Fitting an antibody to the surface of desulfoferrodoxin

The target, desulfoferrodoxin from Bacillota, poses a problem of mixed chemistry. Along the strands and loops of this site, small hydrophobic patches of valine and methionine lie among aspartates, glutamates and lysines. A binder has to cover the greasy surface while leaving the neighbouring charges access to water or a polar partner.

Target sequence: MKLLKCPICGNVVEMVEDHGVPLMCCGKKMEEIKAGAVDAATEKHVPVLKVDGDCLTAVVGDVMHPMTPEHLISNIWIEFADSSIKKVTLTSDDEPVAKFNIAGKSGKATVYEYCNLHGLWKTEIEL

Starting antibody Fv: VH: QVQLVESGGGLVQPGRSLRLSCAASGFTFGDVHMHWVRQVPGKGLEWVSGISKKEALIVYADFVKGRFTIARDNAKNSLFLQMNSLRAEDTALYYCAKVYYDYETRAYAMDVWGQGTTVTVSS VL: AIQMTQSPSSLSASVGDRVTITCRTSQTGGSYYNWYQQKPGKAPKLLIYDASSLQSGVPSRFSGSGYGTDFTLTISSLQPEDFATYFCQQLVMAWAAFGQGTKVEIK

The predicted pose of the binder on its target:
């Protein structure tokens, strides 16, 4: 999964197909968001994963992350070994929790979360 | 005063159901996580189930999964435990407990407990 | 499921003794460990949270320490009111587990 952010307006986009041409927003090159690139409290950002049968629960993080209009986890994704992706979009009225159906999925899965202040974070799990 | 009051316990036959209630007062109920914990007299504490403040996270101990359902009604400051398919080993004193979050240590603790309500499952 | 084991299961001690209770967990939870005191016929009372933080109103003779998988509760000089059962707990968000308890009895 590849995410880009405008350094001016803060638009965040997912690159669905990448043909190697830079994206521009607000007169600036959009920059790739790298997981774990921001110096912030790891215990609040790294997703904690629990598997129970066909359900994977992701909680952000060991200490539940704040959910306010100014500071929230806005999205949680899971990317499976077959490259399929599921996404949960959250608001400040939600808790920073996502549940995914993992029936029939195997191999390495990566769970990502995006904090509007502290960037992209991930945890890997073998299904 | 911060207070939790359990009710709904009683004597029931195996295989029957009971619904426990916990009435909360003296704090903002919708801001805290809640738990049920049980204790056989003279024995240890057993965690039963937990529910997050907005219900996004609901967790059960393995020994009650599929039989018990935790629920909350934040508008009525109430926590519930629906207990189905009761067994003799479910006989215990059932406590509800609220969770305190300490911002300085960033840790959770069960700081307030109710008096408990007794469930007896016997033929 | 998280396994928590307390040691010893019971002990006999005299007033003024130093008492140490150990708790071990099958999974590390950092410092997210609490200690409770319970007297007969009463609900548990929080003593220590986050491994070493003393709850308000708890006497300073109680202390906690540890990190990772091994945690201790210490009573530096046992008092008559300290004869009770003590429980360790891991609590992370909505997940919880308790140790089996340690009964402290008068010698």
């Amino acid at each position: 999964m590849k995410l880009l952010k405008c350094p001016i307006c803060g638009n965040v986009v997912e690159m669905v197909e990448d043909h190697g041409v830079p994206l521009m927003c607000c007169g600036k090159k959009m920059e790739e968001i790298k997981a774990g690139a921001v110096d912030a409290a790891t215990e609040k950002h790294v997703p904690v994963l629990k598997v129970d049968g066909d359900c994977l629960t992701a909680v952000v993080g060991d200490v539940m992350h704040p959910m306010t209009p100014e500071h929230l986890i806005s999205n949680i994704w899971i990317e499976f070994a077959d490259s399929s992706i599921k996404k949960v979009t959250l608001t400040s009225d939600d808790e920073p929790v996502a549940k995914f159906n993992i029936a029939g999925k195997s191999g390495k899965a990566t769970v990502y979360e995006y904090c509007n202040l502290h960037g992209l974070w991930k945890t890997e799990i073998e299904l | 005063q911060v207070q939790l009051v359990e009710s709904g316990g009683g004597l029931v036959q195996p295989g029957r159901s009971l619904r426990l209630s916990c009435a909360a007062s003296g704090f903002t109920f919708g801001d805290v996580h809640m738990h049920w914990v049980r204790q056989v007299p003279g024995k240890g504490l057993e965690w039963v189930s937990g529910i997050s403040k907005k219900e996004a996270l609901i967790v059960y101990a393995d020994f009650v999964k599929g039989r018990f359902t935790i629920a909350r009604d934040n508008a009525k400051n109430s926590l519930f435990l629906q207990m189905n398919s009761l067994r003799a080993e479910d006989t215990a004193l059932y406590y509800c407990a609220k969770v305190y979050y300490d911002y300085e240590t960033r840790a959770y603790a069960m700081d307030v407990w109710g008096q408990g309500t007794t469930v007896t499952v016997s033929s | 499921a998280i396994q928590m084991t307390q040691s010893p299961s019971s002990l006999s001690a005299s007033v003024g003794d130093r008492v140490t209770i150990t708790c071990r967990t099958s999974q590390t939870g950092g410092s997210y460990y609490n200690w409770y005191q319970q007297k007969p016929g009463k609900a548990p009372k929080l003593l220590i949270y986050d491994a070493s933080s003393l709850q308000s109103g708890v006497p300073s003779r109680f202390s906690g320490s540890g990190y990772g998988t091994d945690f201790t509760l210490t009573i530096s000089s046992l008092q008559p009111e300290d004869f009770a059962t003590y429980f360790c707990q891991q609590l992370v968000m909505a997940w919880a587990a308790f140790g089996q308890g340690t009964k402290v009895e008068i010698k």

The structures and binding outcomes described here are all predictions, with no experimental affinity data behind them. Antibody residues carry H: or L: for the heavy or light chain and are numbered sequentially along each chain, while target residues have no prefix. Each candidate is compared with the parent sequence, the best design up to that point.

In the starting model, CDR-H2 hydrogen-bonds to Glu95 and the backbone of Asp93, and rests against Val59 and Val97. CDR-H3 and CDR-L1 meet the loop around Val63, CDR-L3 lies across Lys50, Val59, Asp62 and Met64, and the framework residue H:Lys65 forms a salt bridge with Asp52.

The first candidate, L:Val92Phe, outperforms the starting sequence in silico. Valine at this CDR-L3 position only grazes Asp62, whereas phenylalanine packs against Val48, Lys50 and Asp62. Elsewhere, H:Leu57 gains contact with Val97. The ring probably fills space that valine cannot reach, and a lysine can be a good neighbour for it, since the stem beneath its charged tip is hydrocarbon. This candidate becomes the parent sequence.

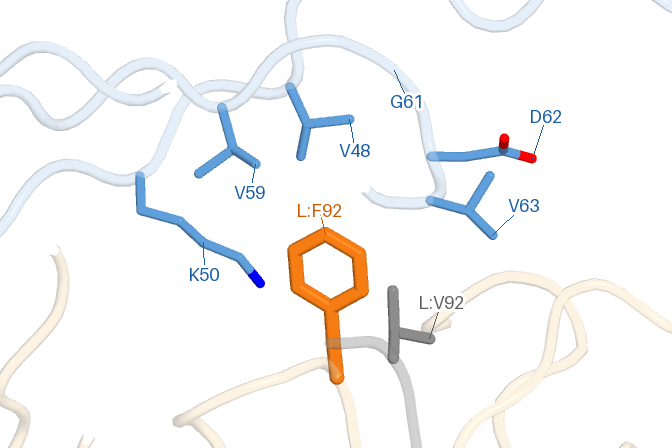
L:Val92Phe near Val48, Lys50 and Asp62, with the old side chain in gray, the new one in orange and target residues in blue. Dashes in these pictures mark polar contacts in a single prediction; the text goes by what most predictions agree on, which may be fewer bonds.

H:Ser52Leu, in CDR-H2, underperforms the parent sequence. Serine hydrogen-bonds to Glu95, while leucine can only lean against it. New hydrogen bonds appear from the H:Lys53 backbone to Glu95 and from H:Tyr101 to the Met64 backbone, but H:Leu57 loses both Val59 and Val97. Trading a polar partner for hydrocarbon beside a carboxylate seems a poor exchange, and serine stays.

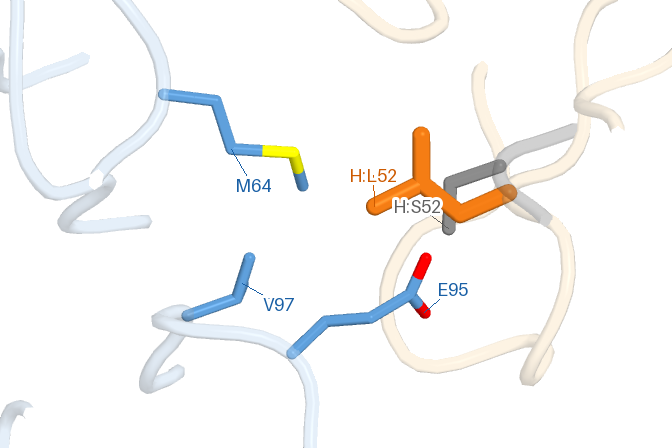
H:Ser52Leu with Met64, Glu95 and Val97.

With H:Ala56Thr, predicted binding falls far below that of the parent sequence. This CDR-H2 alanine bonds to Glu95 through its backbone and tucks its methyl group against Glu95 and Val97. The threonine variant cannot be placed reliably on the target, so its contacts are unknown. A branched side chain may crowd the spot or strain the loop.

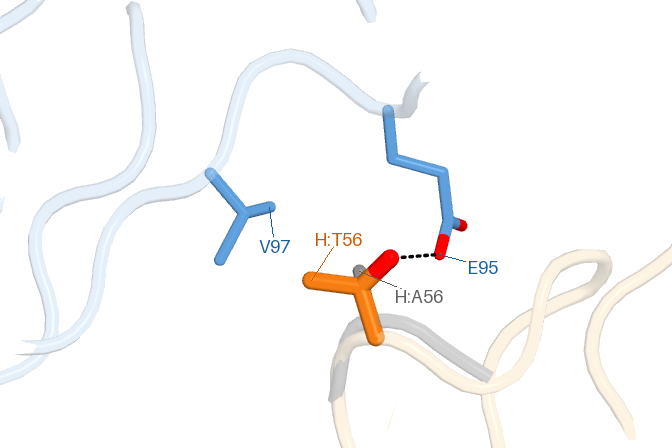
H:Ala56Thr beside Glu95 and Val97.

H:Ser52Arg also underperforms by a wide margin. Arginine might seem a natural partner for Glu95, but no trustworthy complex emerges to show anything replacing the serine's hydrogen bond. A plausible reading is that arginine is too long for a position where a short hydroxyl already reaches the acid.

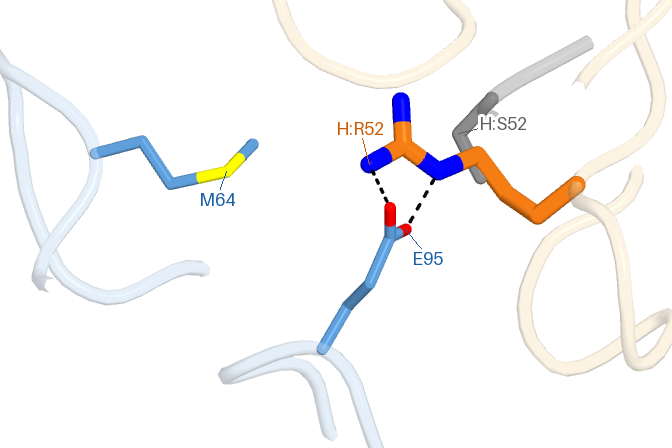
H:Ser52Arg with Met64 and Glu95.

The CDR-L3 swap L:Trp95Phe fares far worse in silico. Tryptophan lies against Lys50 and Val59, and with phenylalanine the binding arrangement becomes uncertain. Although both are aromatic, the smaller ring may be unable to span the lysine stem and the valine together. Tryptophan is retained.

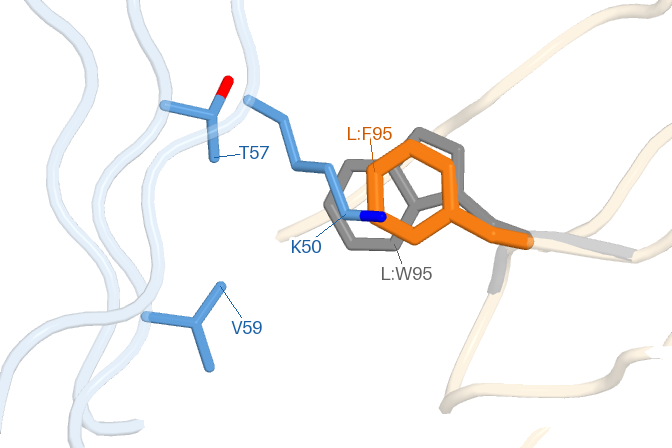
L:Trp95Phe near Lys50, Thr57 and Val59, with the variant superimposed on the earlier design's pose.

Combining H:Ser52Arg + L:Phe92Leu gives a candidate that greatly underperforms the parent sequence. It removes both the hydroxyl that bonds to Glu95 and the ring that covers Val48, Lys50 and Asp62, and it yields no dependable model. Because H:Ser52Arg is already very damaging alone, the result says little about leucine at L:92.

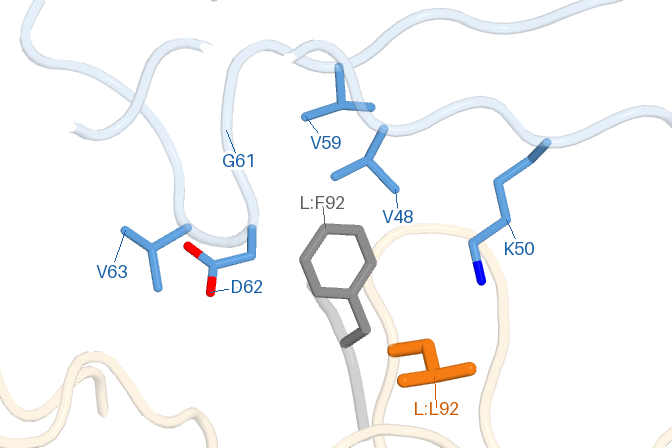
The L:Phe92Leu swap near Val48, Lys50 and Asp62, with the variant overlaid on the earlier design's pose.

H:Lys54Arg brings a large drop in predicted binding. The CDR-H2 lysine hydrogen-bonds to the Asp93 backbone, packs against Glu95 and bonds to that glutamate through its own backbone. Arginine keeps the positive charge, yet the complex is no longer modelled with confidence. Its broad, flat guanidinium group may not fit where a compact amine does, though the contacts cannot confirm this.

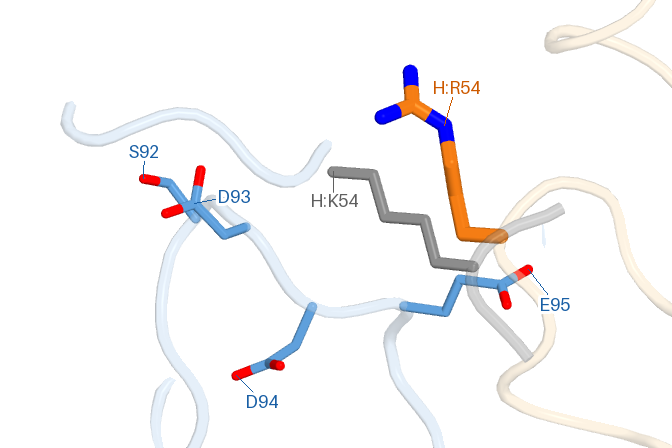
H:Lys54Arg beside Ser92, Asp93, Asp94 and Glu95.

The paired swaps H:Glu55Val + H:Ala56Phe underperform severely in silico. Both original residues offer backbone hydrogen bonds to Glu95, and the alanine also sits against Val97. The variant has no reliable placement. Crowding at H:56 would agree with the threonine result, but the effect of valine at H:55 cannot be separated out.

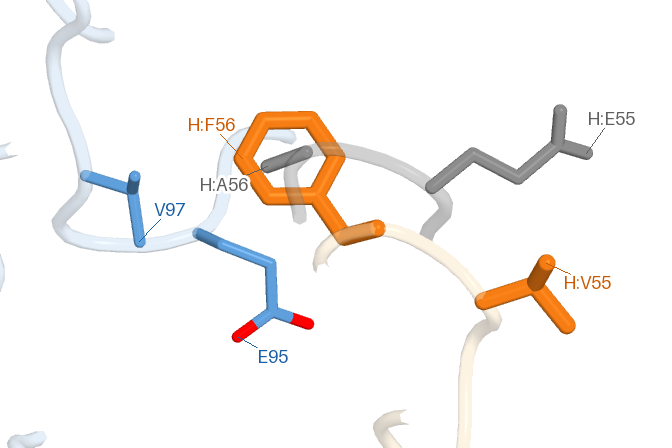
H:Glu55Val + H:Ala56Phe near Glu95 and Val97.

L:Ser31Gly, in CDR-L1, outperforms the parent sequence. Neither residue touches the target consistently, so local contacts do not explain the gain. The differences lie in the heavy chain, where H:Tyr103 now packs against Lys44 and Val63 and the H:Lys53 backbone bonds to Glu95. Glycine permits backbone angles that other residues disfavor, which may let the antibody settle a little differently. The swap joins L:Val92Phe in the parent sequence.

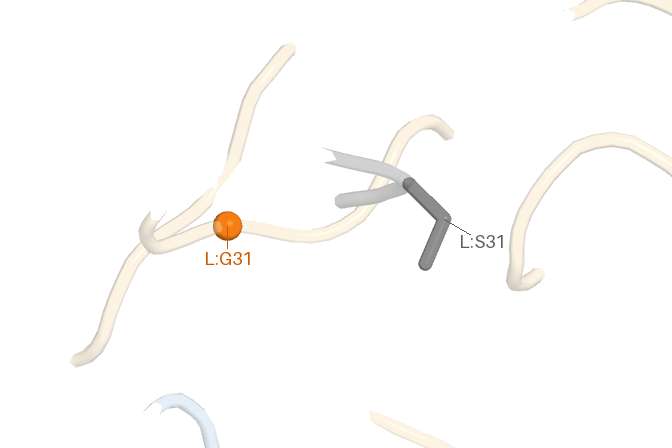
L:Ser31Gly with the old binder superimposed on the new pose and no target residue near enough to draw.

H:Leu57Thr + H:Tyr101Trp comes out far behind this new parent sequence in silico. The CDR-H2 leucine covers Val59 and Val97, and the CDR-H3 tyrosine lies against Val63 and Met64. With both replaced, the model is too uncertain to read. Threonine offers less hydrophobic reach and tryptophan needs more room, so either or both could be responsible.

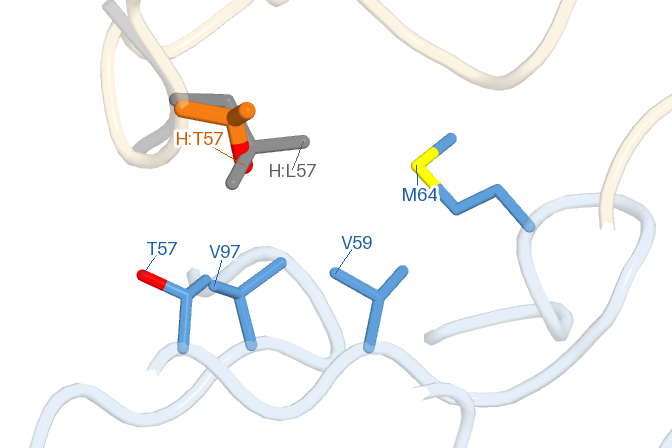
The H:Leu57Thr swap among Thr57, Val59, Met64 and Val97.

On its own, H:Leu57Ile underperforms. Isoleucine keeps Val97 but lets go of Val59. The L:Gly30 backbone gains a bond to Asp62 and L:Met93 reaches Val97, while H:His33 loses Met64 and H:Lys53 loses its backbone bond to Glu95. Leucine branches farther from the backbone than isoleucine or threonine, which probably helps it bridge the two valines. It remains in place.

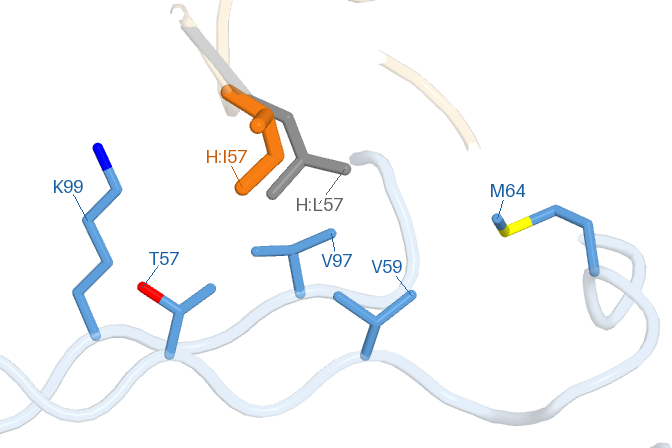
H:Leu57Ile among Thr57, Val59, Met64, Val97 and Lys99.

For H:Ser52Ala, the outcome in silico is far worse than for the parent sequence. Alanine lacks the hydroxyl and makes only faint contact with Glu95, and H:Leu57 slips off Val97. Since alanine is smaller than serine, bulk alone cannot explain this position's sensitivity. Taken with leucine and arginine, the result points to a need for a short hydrogen-bond donor.

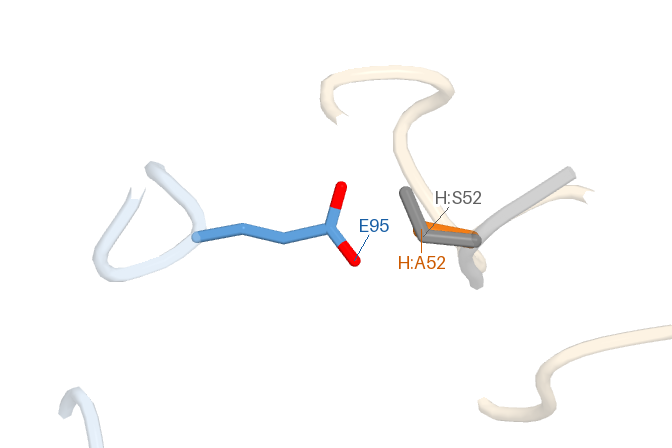
H:Ser52Ala next to Glu95.

L:Tyr32Arg outperforms the parent sequence in silico. The CDR-L1 tyrosine packs against Asp62 and Val63, whereas arginine forms a salt bridge with Asp62. Pairing this loop aspartate with an opposite charge appears to be worth more than covering it with a ring. The swap is carried forward.

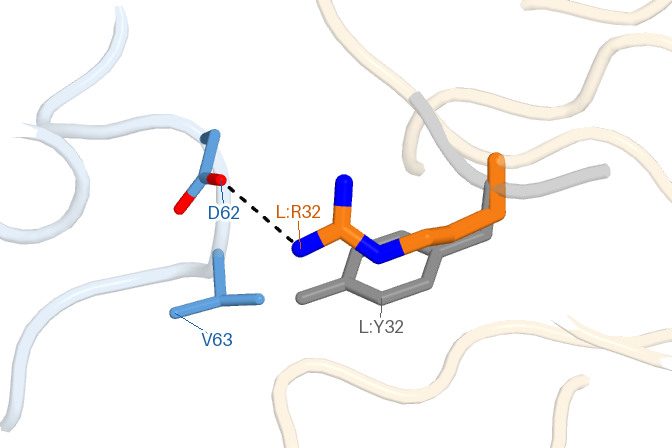
L:Tyr32Arg beside Asp62 and Val63.

In CDR-H3, H:Arg106Gly + H:Ala109Gly improves on the parent sequence in silico. The arginine packs against Glu43, Lys44 and Val63 and forms salt bridges with Glu43 and Asp62, while glycine merely brushes Val63. Position H:109 has no lasting target contact before or after. In exchange, the H:Tyr103 backbone bonds to Lys44 and the L:Gly31 backbone to Asp62. Removing a bulky cation near Lys44 may allow a closer approach, especially with L:Arg32 already pairing with Asp62, and added loop flexibility may also help. Neither swap can be credited alone, and both enter the parent sequence.

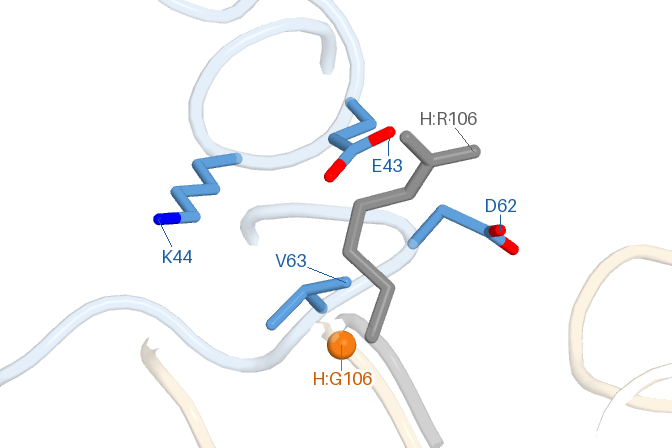
The H:Arg106Gly swap near Glu43, Lys44, Asp62 and Val63.

L:Phe92Lys underperforms heavily in silico. Phenylalanine here covers Val48, Lys50, Val59 and Asp62, but lysine only skims Val48 and Asp62. The surrounding interface shifts: H:Leu57 trades Val97 for Met64, H:His33 and H:Tyr101 lose their packing against Met64, and H:Tyr108 and L:Arg32 pick up Val63. A slender, charged chain near Lys50 seems a poor substitute for a broad nonpolar face, and phenylalanine stays.

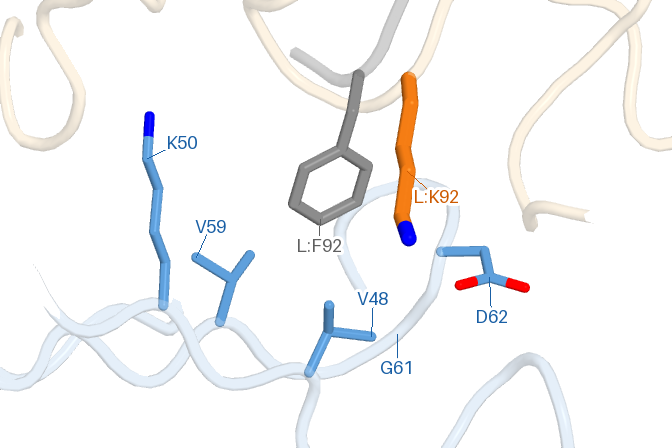
L:Phe92Lys among Val48, Lys50, Val59, Gly61 and Asp62.

The best design overall carries L:Ser31Gly + L:Tyr32Arg + L:Val92Phe + H:Arg106Gly + H:Ala109Gly. It far outperforms the starting antibody in silico, and its interface is predicted with confidence.

Final sequence: VH: QVQLVESGGGLVQPGRSLRLSCAASGFTFGDVHMHWVRQVPGKGLEWVSGISKKEALIVYADFVKGRFTIARDNAKNSLFLQMNSLRAEDTALYYCAKVYYDYETGAYGMDVWGQGTTVTVSS VL: AIQMTQSPSSLSASVGDRVTITCRTSQTGGGRYNWYQQKPGKAPKLLIYDASSLQSGVPSRFSGSGYGTDFTLTISSLQPEDFATYFCQQLFMAWAAFGQGTKVEIK

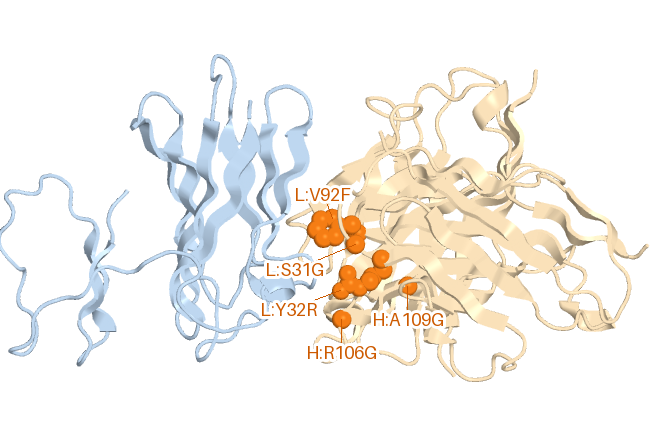
The whole final complex, with the target in pale blue, the binder in pale orange and side chains that differ from the start as orange spheres.

Around Glu95 and Asp93, the predictions favor an undisturbed CDR-H2, with a short hydroxyl at H:52, lysine at H:54, a small alanine at H:56 and the backbone bonds that this loop supplies. Over Val48, Lys50, Val59 and Val97, they favor well-matched hydrophobic shapes: phenylalanine at L:92, tryptophan at L:95 and leucine at H:57.

At Asp62, the modelled preference is for arginine at L:32, next to a glycine at L:31 whose backbone also bonds to the acid. Glycines at H:106 and H:109 are favored as a pair, in a CDR-H3 whose tyrosines do the contacting: H:Tyr101 and H:Tyr103 cover Val63 and Met64, H:Tyr103 extends to Lys44 and Pro66, and H:Tyr108 bonds to the Asp62 backbone. H:His33 and L:Met93 add packing at Met64, and H:Lys65 keeps its salt bridge with Asp52, though these three residues are never varied.

The predictions argue against losing the H:52 hydroxyl, adding bulk near Glu95, shrinking the ring at L:95, branching H:57 close to the backbone or putting lysine at L:92. Even a conservative swap or an opposite charge appears to suit this target only when its length and shape fit the position.